Researcher: A loop proline stands out in this site on a LexA family protein from Clostridiaceae. The target sequence is MITEKQKKVLKAIHYYINANGISPSMRNLCDLLGLKSKSTIYSHLSNLQRDGFITKIDTIPRSIKITDAGLKEIKR

The starting design, a 78-residue minibinder, is SFEKEFRENIRKTLLDPEEFEDWVELTGEKSAEAYIDEMKEQVLASIEGLLDPEIRKKALKIAKEVLKEVKKELLANQ

Modeller: That proline is target Pro61, and the site also includes the Gly21 to Ser23 loop and nearby helices. These structures and binding effects may be plausible, but all are computed rather than measured.

Researcher: What does the binder replacement p.Trp23Tyr do in helix 2?

Modeller: Predicted binding is improved, and this mutant becomes the parent sequence, the baseline for comparison. Both rings rest against target Pro61, as aromatics often do with proline. The smaller tyrosine may let the binder settle better, since binder Leu51 also gains contact with target Lys75.

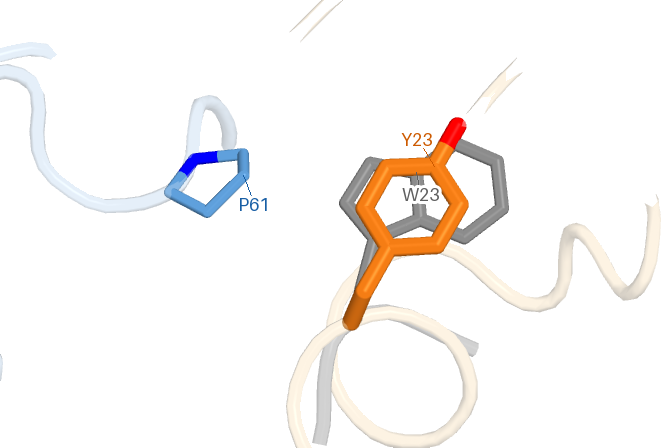
Binder p.Trp23Tyr beside target Pro61, with the old side chain gray, the new one orange and target residues blue. The close-ups each come from a single predicted structure, whose polar contacts are dashed; some don't hold up in repeat predictions, and the text doesn't count them.

Researcher: And p.Glu19Phe, in the same helix?

Modeller: Computed binding goes down sharply, so glutamate stays. It forms a salt bridge with target Arg62, which an uncharged ring cannot do. That loss is a likely cause, although the mutant has no reliable placement on the target to inspect.

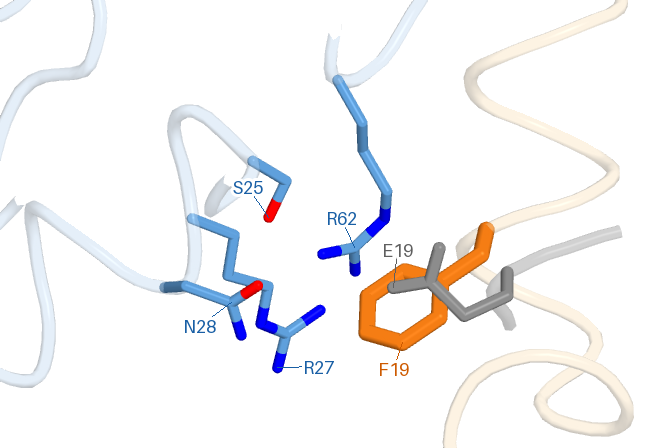
Binder p.Glu19Phe with target Ser25, Arg27, Asn28 and Arg62.

Researcher: How does p.Leu50Ile fare, in the loop after helix 3?

Modeller: It is expected to be a stronger binder and becomes the parent sequence. Leucine touches target Ile17 and Asn18, whereas isoleucine keeps only Asn18. Binder Glu38 newly meets target Ile60, suggesting a small shift in fit, but the local contacts don't explain the gain.

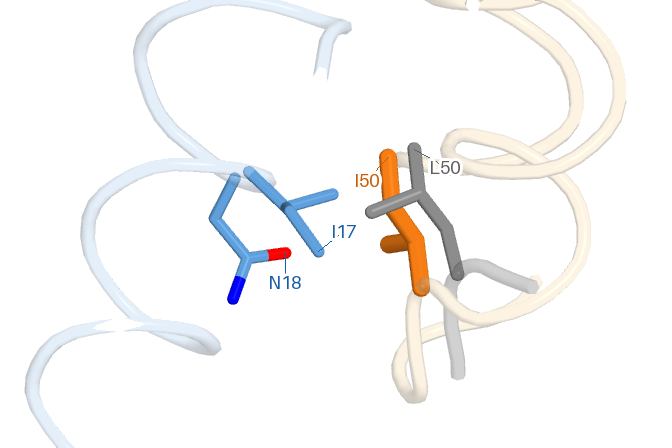
Binder p.Leu50Ile near target Ile17 and Asn18.

Researcher: What about p.Ile50Ser at that position?

Modeller: Predicted binding is essentially unchanged, and isoleucine is kept. Serine lies against target Ile17 and Ile66 and hydrogen-bonds to the latter's backbone. Elsewhere, binder Leu51 trades target Leu71 for Ile17 and Asn18, binder Glu38 moves from target Ile60 to Pro61, and binder Gln42 leaves target Ser63. Gains and losses seem to cancel.

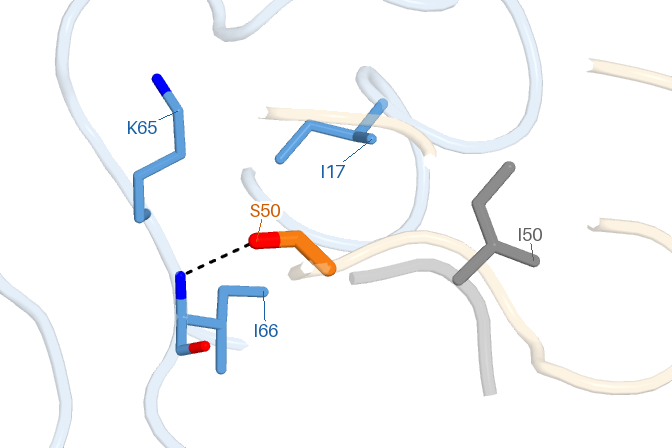
Binder p.Ile50Ser with target Ile17, Lys65 and Ile66, the old binder overlaid on the new pose.

Researcher: What happens with p.Asn9His in helix 1?

Modeller: Computed binding goes down. Histidine preserves asparagine's packing and hydrogen bond with target Asn20, but loses the bond to the backbone of target Ala19. The amide probably has the better geometry for reaching both, and it stays.

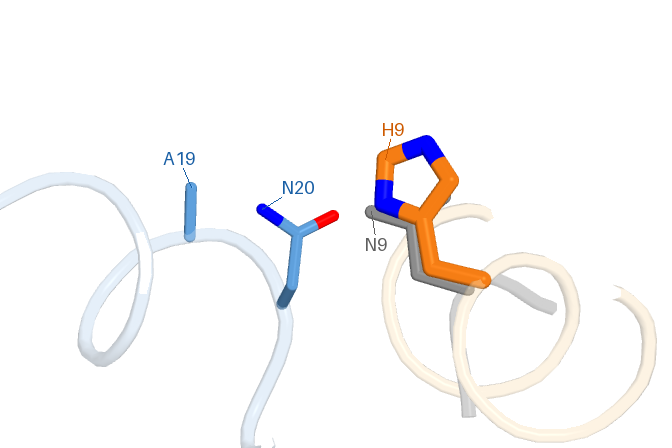
Binder p.Asn9His beside target Ala19 and Asn20.

Researcher: And p.Gly49Tyr, at the end of helix 3?

Modeller: Predicted binding is reduced, so the parent sequence stands. Glycine only grazes target Leu71, while tyrosine leans on target Lys65 and Ile66. Binder Glu38 also gains target Pro61, and binder Ser46 adds a hydrogen bond to target Ser23. Extra contacts don't explain a decline; perhaps accommodating the ring costs more than they return.

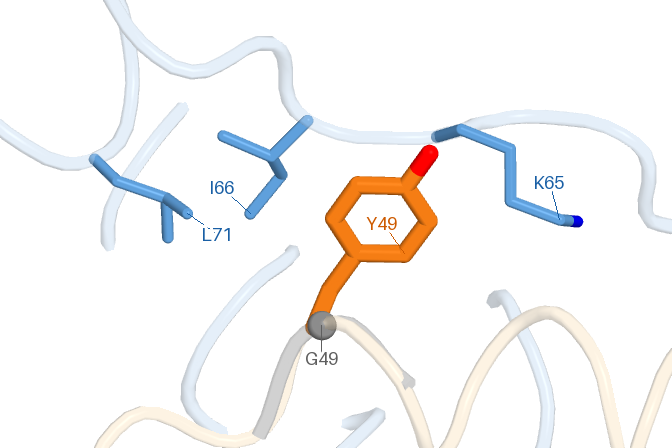
Binder p.Gly49Tyr with target Lys65, Ile66 and Leu71.

Researcher: What does p.Phe2Leu do, early in helix 1?

Modeller: A weaker binder is expected, and phenylalanine remains. Its ring brushes target Asn18, whereas leucine finds no lasting partner. Binder Leu26 also loses target Thr59 and Ile60, so the ring may help position the helices.

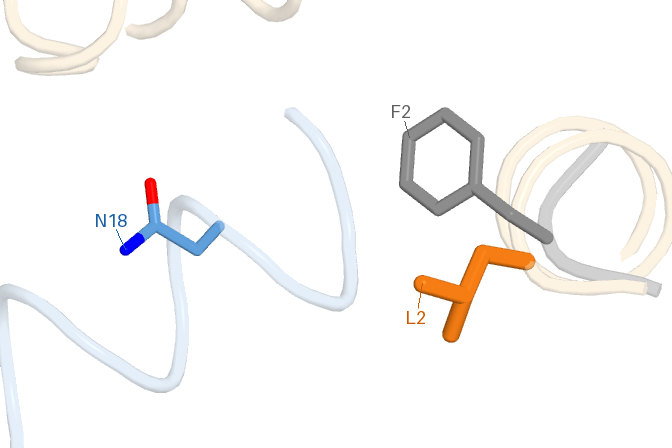
Binder p.Phe2Leu near target Asn18.

Researcher: How about p.Ser46Gln in helix 3?

Modeller: Predicted binding is greatly reduced, and the mutant is set aside. Serine nestles against target Ile22 and hydrogen-bonds to the backbone of target Ser23. Glutamine gives no dependable bound structure, plausibly because it is too long for such a close approach.

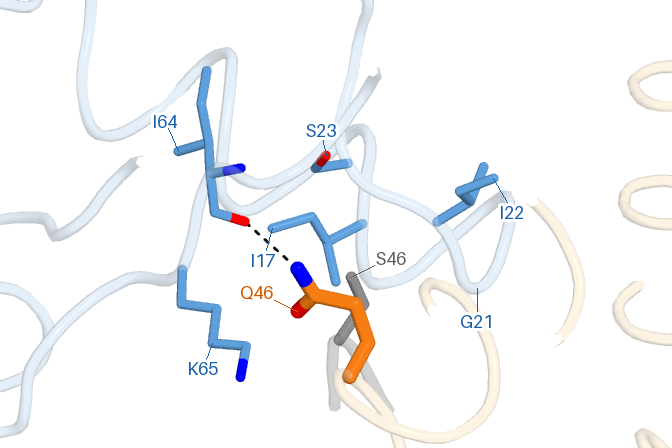
Binder p.Ser46Gln among target Ile17, Gly21, Ile22, Ser23, Ile64 and Lys65.

Researcher: What of p.Tyr23Trp, restoring the original ring in helix 2?

Modeller: Computed binding goes down, so tyrosine is retained. Either ring contacts target Pro61, leaving the preference unexplained by that contact alone. Still, the ranking holds with either leucine or isoleucine at binder position 50.

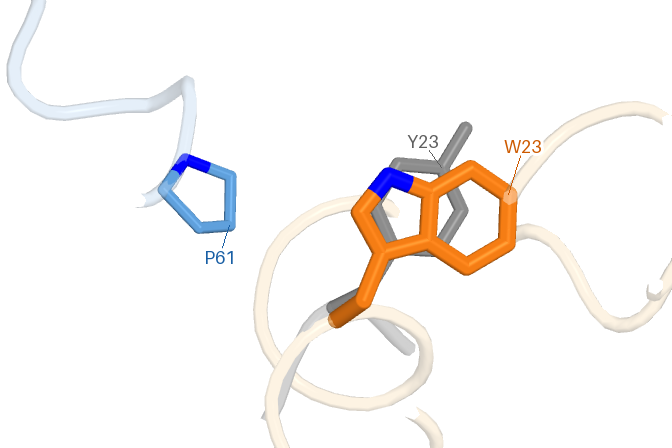
Binder p.Tyr23Trp beside target Pro61.

Researcher: And p.Phe6Lys in helix 1?

Modeller: This is expected to be a much weaker binder and is dropped. Phenylalanine covers target Ala19, Asn20 and Gly21. Lysine keeps only Gly21 and adds a hydrogen bond to the backbone of target Asn18, while binder Leu51 loses target Leu71 and Lys75. A flat ring probably suits the backbone exposed around glycine better than a flexible, charged chain.

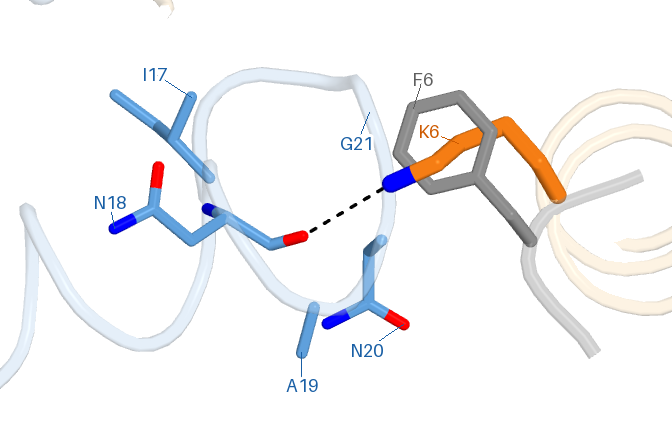
Binder p.Phe6Lys along target Ile17 to Gly21.

Researcher: What does p.Ser46Phe do in helix 3?

Modeller: Computed binding falls steeply, and serine stays. Phenylalanine cannot reproduce serine's hydrogen bond to the backbone of target Ser23, and no trustworthy complex emerges. With polar glutamine faring similarly, limited room beside target Ile22 is a reasonable inference.

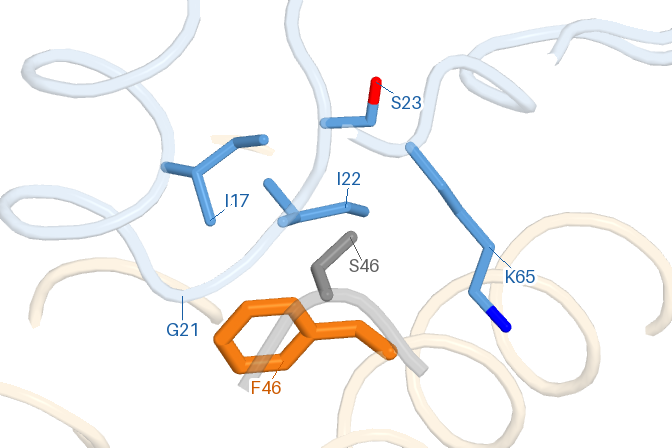
Binder p.Ser46Phe among target Ile17, Gly21, Ile22, Ser23 and Lys65.

Researcher: How does p.Asp22Gln fare in helix 2?

Modeller: Predicted binding is about the same, and the parent sequence keeps aspartate. Its salt bridge with target Arg27 disappears, glutamine makes no consistent contact, and binder Leu26 loses target Ile60. This charge pair apparently contributes little, perhaps because water competes for it.

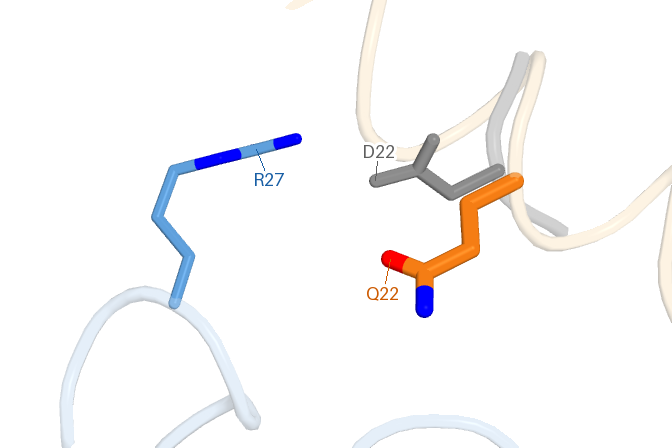
Binder p.Asp22Gln near target Arg27.

Researcher: What about p.Gly49Thr in helix 3?

Modeller: Computed binding goes up, and threonine enters the parent sequence. Where glycine just brushes target Leu71, threonine also lightly touches target His14, Ile17 and Ile66. A compact side chain may fill space that glycine leaves empty and tyrosine crowds.

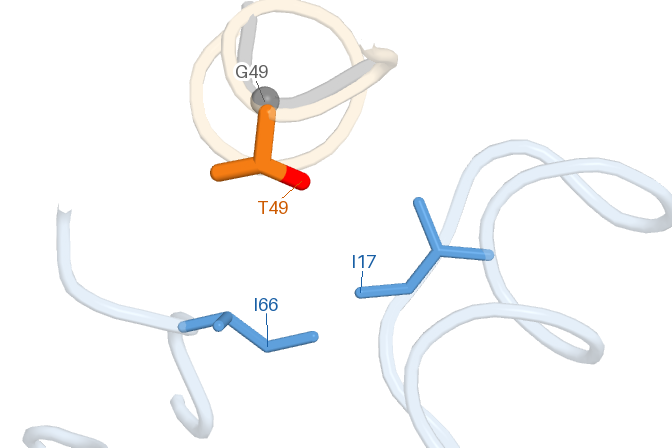
Binder p.Gly49Thr beside target Ile17 and Ile66.

Researcher: And p.Leu14Ala in helix 1?

Modeller: Predicted binding is severely reduced, so leucine is kept. It only skims target Ile22, and alanine has no persistent contact. So small a loss hardly explains the result; leucine may instead support the binder's own fold.

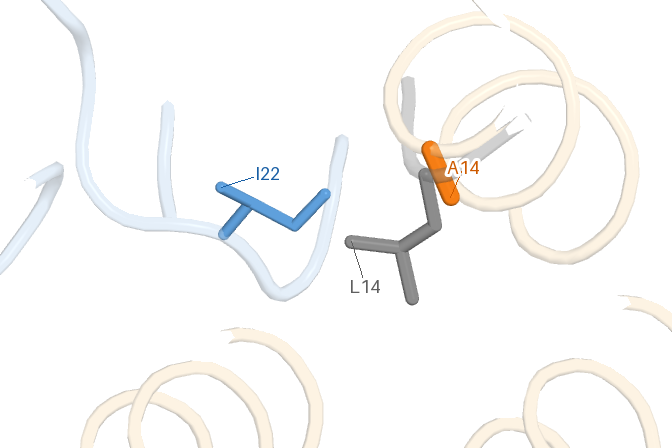
Binder p.Leu14Ala near target Ile22.

Researcher: What happens with p.Ile10Leu, also in helix 1?

Modeller: The mutant is expected to bind more strongly and becomes the parent sequence. Isoleucine grazes target Asn20, while leucine extends that light contact to Gly21 and Ile22. Binder Phe6 also gains target Asn18. Leucine's different branching may fit this loop better, and it generally favors helices.

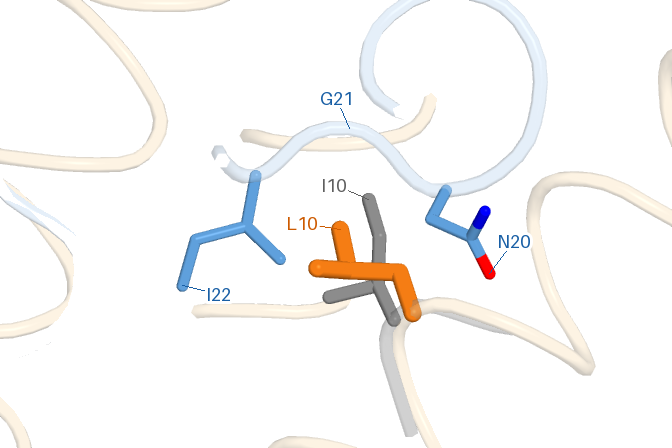
Binder p.Ile10Leu with target Asn20, Gly21 and Ile22.

Researcher: How about p.Leu51Gln, in the loop after helix 3?

Modeller: Computed binding goes down, and leucine remains. It sits against target His14, Leu71 and Lys75, of which glutamine keeps only Leu71. Binder Phe6 also loses target Asn18. A polar amide probably suits the nonpolar parts of that patch less well.

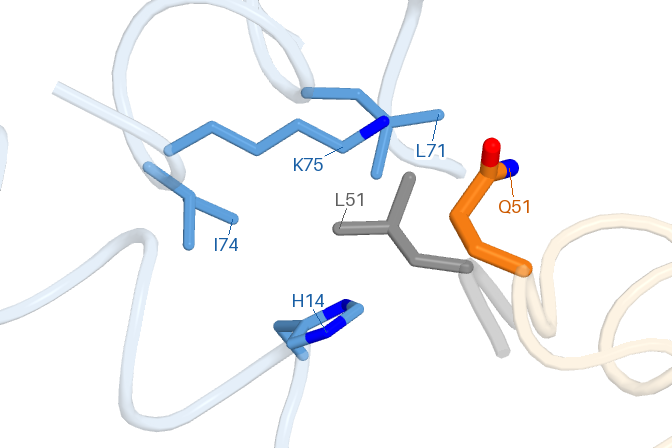
Binder p.Leu51Gln among target His14, Leu71, Ile74 and Lys75.

Researcher: Which variant ranks highest overall?

Modeller: The one combining p.Ile10Leu, p.Trp23Tyr, p.Gly49Thr and p.Leu50Ile. Its predicted binding is greatly improved over the start, and its interface is modelled with confidence. Its sequence is SFEKEFRENLRKTLLDPEEFEDYVELTGEKSAEAYIDEMKEQVLASIETILDPEIRKKALKIAKEVLKEVKKELLANQ

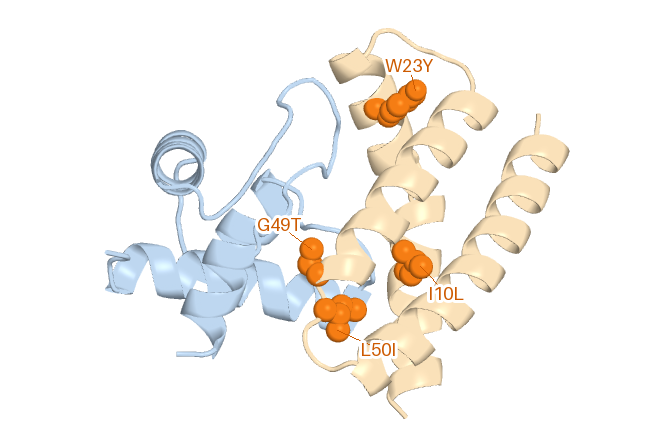
The whole final complex, with the target pale blue, the binder pale orange and side chains that differ from the start as orange spheres.

Researcher: So what does this target want from a binder?

Modeller: The predictions favor a close fit around target Ala19 to Ser23. There the binder supplies an aromatic Phe6, a hydrogen-bonding Asn9, a leucine at position 10 and a small Ser46 that reaches the target backbone. They also favor binder Tyr23 over tryptophan against target Pro61, an acidic binder Glu19 opposite target Arg62, and a nonpolar binder Leu51 against target His14, Leu71 and Lys75.

Elsewhere on the binder, compact threonine is preferred at 49, isoleucine or serine serves at 50, and the charge at 22 appears dispensable. The predictions argue against bulk at 46 or 49, lysine at 6, glutamine at 51, and trimming Phe2 or Leu14, however little those two touch the target.